The target is a four helix bundle protein from Chloroflexota.

Target sequence: MASGAELRERTKAYASRIIKLYSHLQQTHRFDDAAMVLGKQLLRSGTSVAANHREAKYTRSKADRIAKFNIILQELEESALWLELLNDHHMANAEGLRQVLDETNQLIGIFITSMKTLHSEQGDA

Starting nanobody, numbered sequentially along the chain: QVQLVESGGGLVQAGGSLRLSCAASGFTFSSHIMYWYRQAPGKEREWVAAILPSGRFTEYADSVKGRFTISRDNAKNTVYLQMNSLKPEDTAVYYCYVFNGSEYWGQGTQVTVSA

Backbone model:
């Protein structure tokens, strides 16, 4: 399992990739209202992953930490939807979208794994 | 109050199939991640599968990947576990789990796979 510090940097890098994708979308689709709406939704959900992960580090209970990880997973699921819609409608570079979707799926798996450890086991790092 | 009620367990021969259901109530089902766990006699409870609120994303324990499928019907507040190619080592009590401010477990349903 990735350490908290590694995951902190990984979610920040994910947010940065979302920002770059949004900036490219502005350059290529600035007059496409649907693309820009999808892009703004993605920008909010994708950057919230890192923000909520940093807040989860300071939770005071197991229950609060589980709640924060649930929020992170919801934001990742939402981000995946926006990325898929952008891809389905050919609104961004397909390889770039695939790379961000791959990372989104990997992060989902990591946070589910972290969550299941909290549910059934105590003390494992 | 949160309630989780599992059903669909039983006795089945190795190689057979079973479909488990977990009827949920007392919370907003469509906004929660749902999990299946199992516990064999004398062993610790182990995670089997998870499904995110939309039903589009799932994860599985390595021991069941490719044989089990988790799904959900948000209109019926029900999560399912389709178990195919069952093996004697799948014999366990299967539990539905949700976190909603606290951890909630169903009472479980027995699955017995005979050789």
């Amino acid at each position: 399992m990735a350490s908290g510090a590694e995951l902190r940097e990984r979610t920040k890098a994910y947010a940065s990739r979302i920002i770059k994708l949004y900036s490219h979308l502005q350059q290529t689709h600035r007059f496409d209202d649907a693309a820009m709406v999808l892009g703004k939704q993605l920008l909010r959900s994708g950057t919230s992953v890192a923000a909520n992960h940093r807040e989860a580090k300071y939770t005071r209970s197991k229950a609060d930490r589980i709640a924060k990880f649930n929020i992170i997973l919801q934001e990742l699921e939402e981000s995946a939807l926006w990325l898929e819609l952008l891809n389905d409608h050919h609104m961004a570079n397909a390889e770039g979208l695939r790379q961000v979707l791959d990372e989104t799926n990997q992060l989902i798996g990591i946070f589910i794994t972290s969550m299941k450890t909290l549910h059934s086991e105590q003390g494992d790092a | 109050q949160v309630q989780l009620v599992e059903s669909g367990g039983g006795l089945v021969q190795a190689g057979g199939s079973l479909r488990l259901s977990c009827a949920a109530s007392g919370f907003t089902f469509s906004s929660h991640i749902m999990y299946w766990y199992r516990q064999a006699p004398g062993k610790e409870r182990e995670w089997v599968a998870a499904i995110l609120p939309s039903g589009r994303f799932t994860e599985y324990a390595d021991s069941v990947k490719g044989r089990f499928t988790i799904s959900r019907d948000n209109a019926k507040n029900t999560v399912y576990l389709q178990m195919n190619s069952l093996k004697p080592e799948d014999t366990a009590v299967y539990y539905c789990y949700v976190f909603n401010g606290s951890e909630y477990w169903g009472q479980g349903t027995q699955v017995t796979v005979s050789a």

Every structure and outcome here is computed by a model, and none has been tested experimentally.

What do the nanobody mutations Ile33Val and Phe57Met do in the first trial?

Prediction: The variant outperforms the starting design in silico and becomes the template, the design on which further mutations are made. In CDR1, Ile33 rests against target Leu73, whereas the smaller Val33 only grazes it and Asn70. In CDR2, Phe57 lies on target Glu77, Ala80 and Ile108, while the flexible Met57 lies on Asn105 and Ile108. Nearby, binder Arg56 trades its salt bridge with target Glu84 for one with Glu77 and a hydrogen bond to Asn105. This rearrangement may outweigh the loss of backbone hydrogen bonds from binder Ser31 and Ser54 to target Gln74 and Glu77.

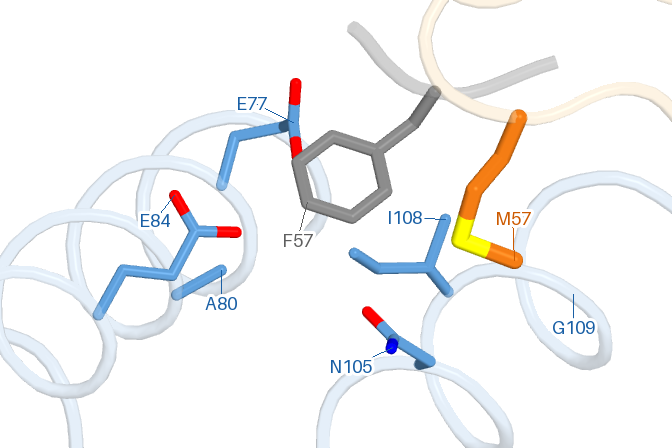
Phe57Met is shown with the old side chain gray, the new one orange and target residues, including Glu77, Asn105 and Ile108, blue. Here and below, any dashes link polar atoms that lie close in one sampled model; the text counts only contacts that most of the models share.

How does the template respond to Arg56Lys in CDR2 and Gly101Tyr in CDR3?

Prediction: It becomes far less likely to bind, by the model. No reliable binding position emerges. Lysine keeps the charge but may not span target Glu77 and Asn105 as arginine's branched tip does, and tyrosine could crowd target Ala63, which Gly101 only brushes.

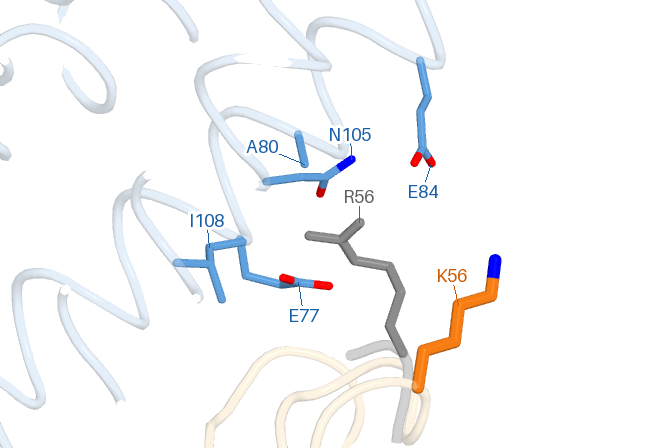
Arg56Lys appears beside target Glu77, Glu84 and Asn105.

What if CDR3 takes Phe99Leu and Glu103Asp?

Prediction: This pair underperforms the template badly in silico. Phe99 normally covers a nonpolar patch of target Ala63, Ile66 and Ala67, while Glu103 forms a salt bridge with target Lys62 and touches Ile66. Both replacements are shorter and may not reach, though the modelled complex is too uncertain to tell.

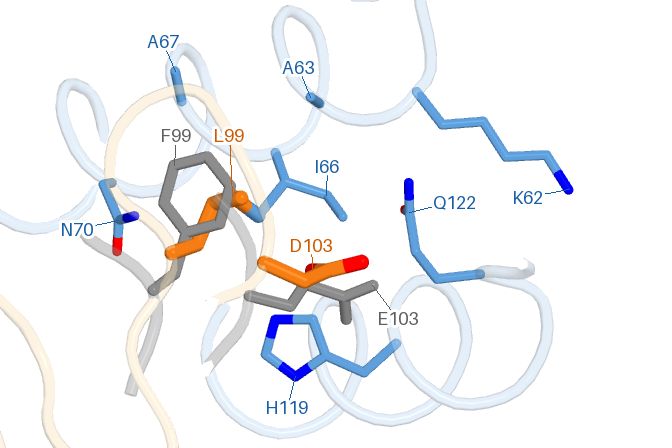
Phe99Leu and Glu103Asp are drawn with target Lys62, Ala63, Ile66 and Ala67.

Where do Ser31Thr in CDR1 and Met57Phe in CDR2 lead?

Prediction: By the model, the variant is less likely to bind than the template. Unlike the template's Ser31, Thr31 makes a backbone hydrogen bond to target Gln74. Phe57 returns to target Glu77 and Ala80, and binder Ser54 regains its backbone bond. Binder Arg56 leaves target Glu77 and Asn105 for Glu84. Together with the first trial, this suggests that the Met57 arrangement is preferable, although neither trial isolates it.

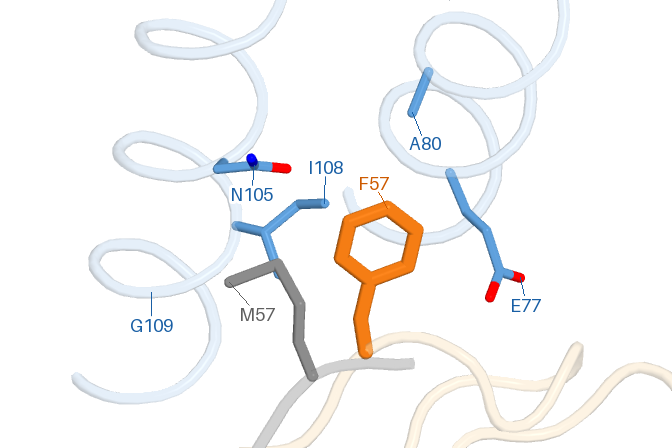
Met57Phe is shown among target Glu77, Ala80, Asn105 and Ile108.

What comes of pairing Tyr35Trp in CDR1 with Phe99Leu?

Prediction: The design underperforms the template in silico by a wide margin. The larger Trp35 keeps tyrosine's contacts with target Met115 and His119 and adds Ile112 and Lys116. Leu99 holds on to target Ile66 but loses Ala63 and Ala67. Uncovering that patch may be costly, or tryptophan may fit poorly despite touching more.

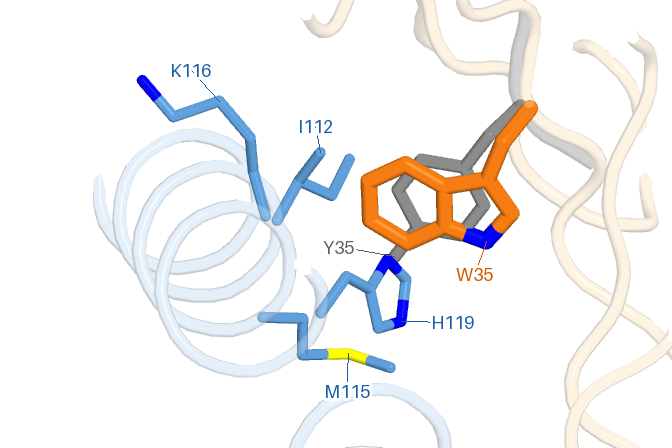
Tyr35Trp faces target Ile112, Met115, Lys116 and His119.

How do Tyr97Pro and Glu103Asp, both in CDR3, fare?

Prediction: Binding is much less likely than for the template, by the model. The variant's placement is unresolved. Proline cannot reproduce Tyr97's ring contact and hydrogen bond with target His119 and may distort the backbone, while Asp103 may fall short of target Lys62.

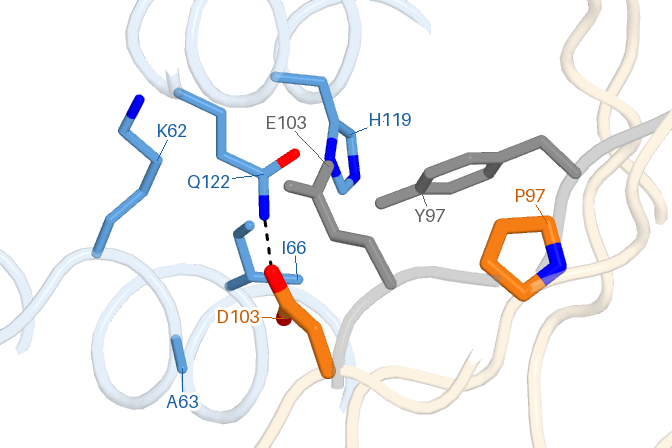
Tyr97Pro and Glu103Asp appear with target Lys62, Ile66 and His119.

What happens when Phe99Lys accompanies Glu103Asp?

Prediction: In silico, this variant greatly underperforms the template. Its contacts cannot be trusted, but chemistry suggests a cause. Lysine brings a charge to the nonpolar patch that Phe99 covers, near the target's positive Lys62, whose acidic partner is shortened at the same time.

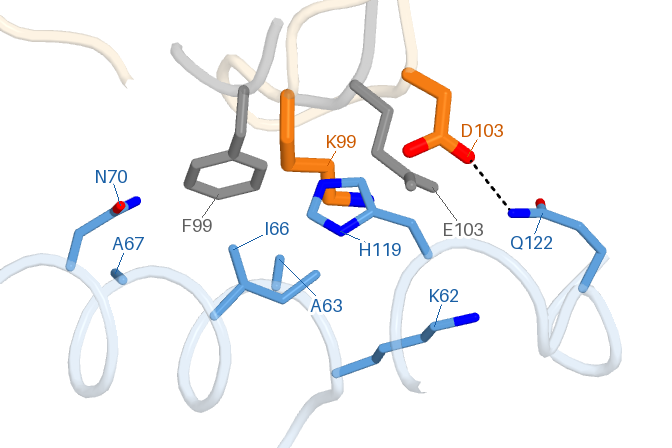
Phe99Lys and Glu103Asp are pictured near target Lys62, Ala63, Ile66 and Ala67.

What is the effect of Tyr35Phe with Tyr97Leu?

Prediction: The model makes this design far less likely to bind than the template. It finds no dependable fit. Both tyrosines lie against target His119, but only Tyr97 hydrogen bonds to it. Phe35 keeps a ring, whereas Leu97 gives up ring and hydroxyl alike, making it the likelier cause.

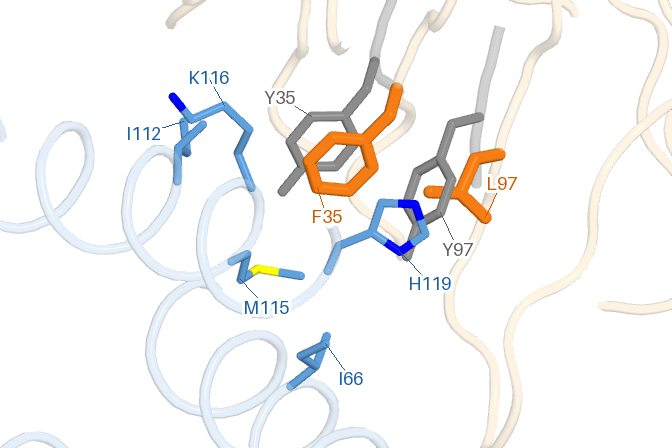
Tyr35Phe and Tyr97Leu are shown by target Met115 and His119.

How about Phe29His in CDR1 and Pro53Arg in CDR2?

Prediction: The pair underperforms the template heavily in silico. Neither original residue touches the target consistently, and the variant has no clear docking position, so contacts do not explain the result. Phe29 and Pro53 may help to shape their loops.

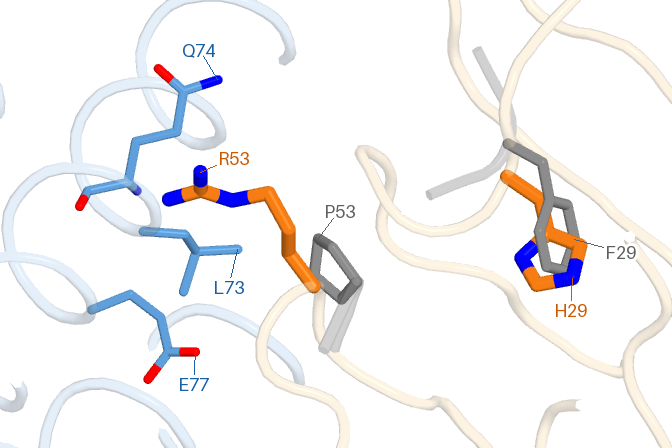
Phe29His and Pro53Arg are overlaid on the template's pose, with target Leu73, Gln74 and Glu77.

What follows from Leu52Phe in CDR2 together with Phe99Ala?

Prediction: By the model, the chance of binding falls far below the template's. The new interface is undefined. Leu52 nestles against target Glu77, Ile108 and Ile112, where a rigid ring may be too bulky, and Ala99 probably leaves the patch around target Ile66 bare.

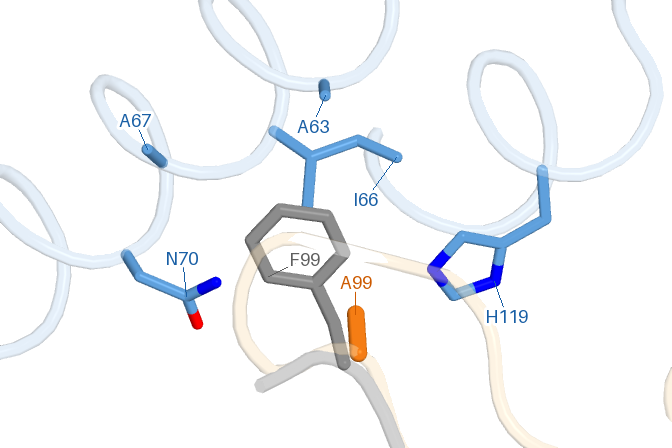
Phe99Ala is superimposed on the template's pose beside target Ala63, Ile66 and Ala67.

How does CDR2 take to Leu52Ile and Arg56Lys?

Prediction: The variant sharply underperforms the template in silico. The model cannot place it with confidence. Isoleucine branches closer to the backbone than leucine and may sit differently against target Ile108 and Ile112, while lysine may again lose arginine's link between target Glu77 and Asn105. Chemically similar residues need not be interchangeable.

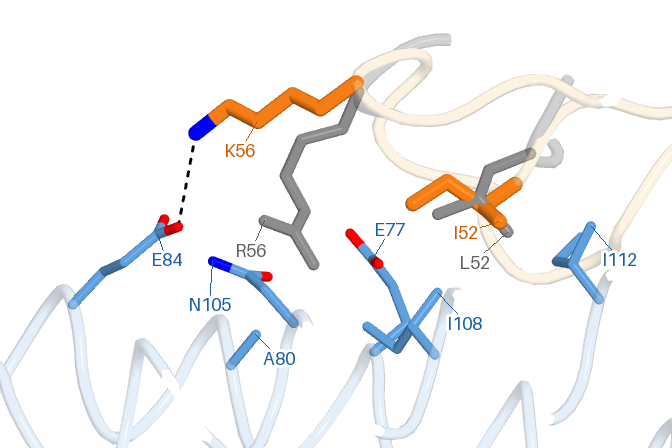
Leu52Ile and Arg56Lys are drawn among target Glu77, Asn105, Ile108 and Ile112.

What does a trial of Ser54Gly in CDR2 and Tyr97Phe show?

Prediction: This design is much less likely to bind than the template, by the model. Each mutation removes a hydrogen-bonding hydroxyl, that of Ser54 to target Glu77 and that of Tyr97 to target His119. No convincing complex forms, suggesting that at least one of these bonds matters, though glycine may also loosen the loop.

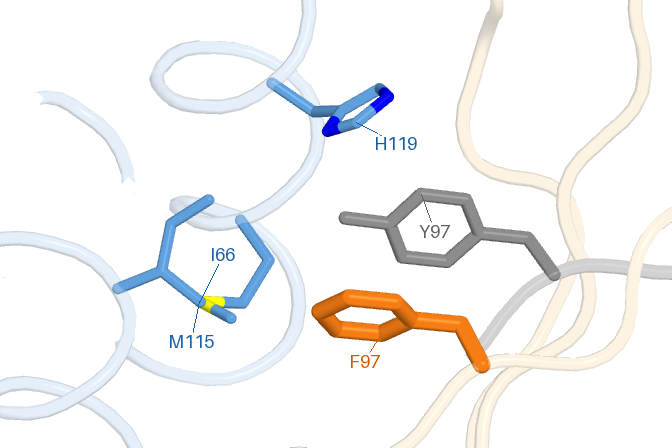
Tyr97Phe appears with target Ile66, Met115 and His119.

What if CDR1 carries Val33Ile and Tyr35Phe?

Prediction: The design outperforms the template in silico and replaces it, so both mutations carry forward. Where Val33 skims target Asn70 and Leu73, the longer Ile33 settles against Ile112. Phe35 keeps tyrosine's contacts with target Met115 and His119, so the hydroxyl seems dispensable. A better nonpolar fit may explain the gain, but neither mutation can be credited alone. The result also points to Tyr97Leu as the trouble in its earlier pairing with Tyr35Phe.

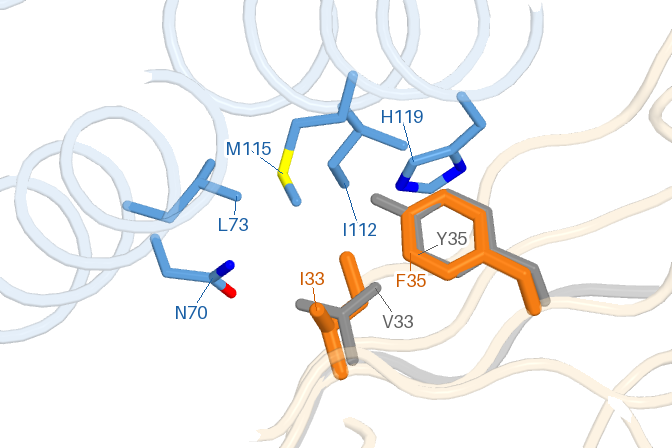
Val33Ile and Tyr35Phe are shown with target Leu73, Ile112, Met115 and His119.

How does this template fare with Met57Phe and Phe99Met?

Prediction: It becomes far less likely to bind, according to the model. The variant's orientation is uncertain. Phe57 may disturb the arrangement around target Asn105 as before, and flexible Met99 may cover target Ala63, Ile66 and Ala67 less well than a flat ring.

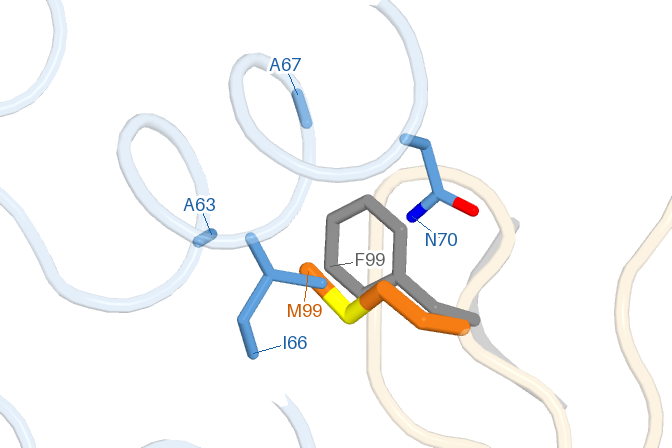
Phe99Met is laid onto the template's pose near target Ala63, Ile66 and Ala67.

What happens when Ser31Thr is combined with Phe99Met?

Prediction: In silico, the combination underperforms the template severely. It yields no trustworthy interface, even with Met57 in place. Since Ser31 has no lasting contact with the target, suspicion falls mainly on the loss of the Phe99 ring.

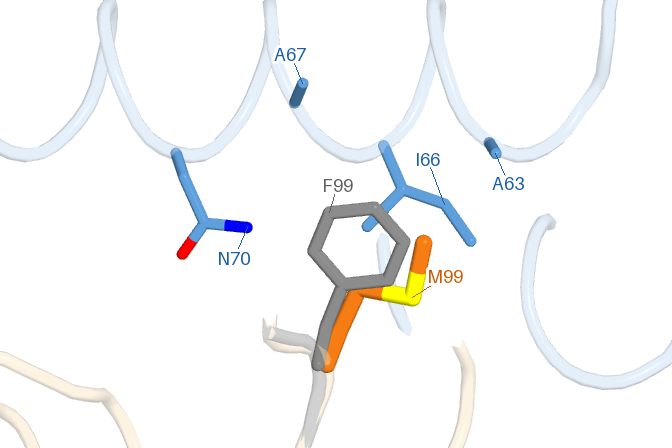
Phe99Met, overlaid on the template's pose, is shown with target Ala63, Ile66, Ala67 and Asn70.

What do the CDR3 neighbours Phe99Met and Asn100Ser do?

Prediction: They leave the design much less likely to bind than the template, by the model. Its position on the target is unsettled. Asn100 makes no regular contact, so removing Phe99 from the patch around target Ile66 is again the simplest explanation, although that mutation is never tested alone.

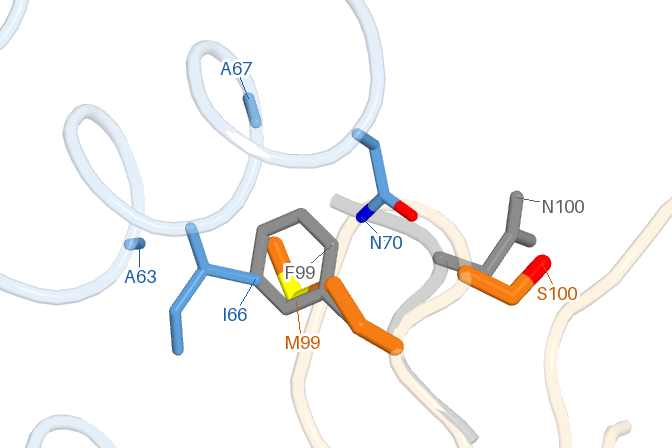
Phe99Met and Asn100Ser are pictured beside target Ala63, Ile66 and Ala67.

The best design overall comes from the Val33Ile and Tyr35Phe trial, and by the model it is far more likely to bind than the starting nanobody. Position 33 is isoleucine again, so its only net mutations are Tyr35Phe and Phe57Met.

Final sequence: QVQLVESGGGLVQAGGSLRLSCAASGFTFSSHIMFWYRQAPGKEREWVAAILPSGRMTEYADSVKGRFTISRDNAKNTVYLQMNSLKPEDTAVYYCYVFNGSEYWGQGTQVTVSA

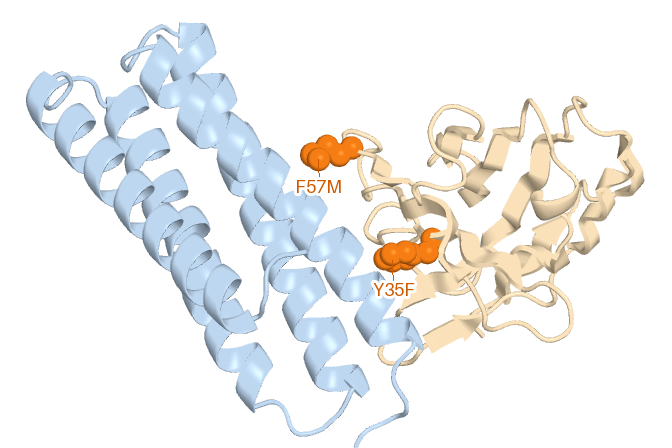
The whole final complex shows the target in pale blue, the binder in pale orange and the side chains that differ from the start as orange spheres.

Against this target, the predictions favor a binder that covers the nonpolar helix surfaces with closely fitting side chains. That means an aromatic Phe99 on target Ala63, Ile66 and Ala67, and Phe35 on target Met115 and His119. It also means aliphatic Ile33 and Leu52 at target Ile112, and a flexible Met57 on target Asn105 and Ile108. Binder Trp47 and Glu59, never varied here, extend the contact to target Lys116 and Gly109, respectively.

The favored polar contacts run from binder Ser54 and Arg56 to target Glu77, from Arg56 to target Asn105, from binder Tyr37 and Tyr97 to target His119, and from binder Glu103 to target Lys62. The predictions argue against replacing the binder's Phe99 or Tyr97, shortening Arg56 or Glu103, restoring Phe57, or altering Phe29 and the stretch from Leu52 to Ser54. Because every trial pairs mutations, these cautions are inferences, best supported at positions 97 and 99, where several different replacements all accompany large predicted losses.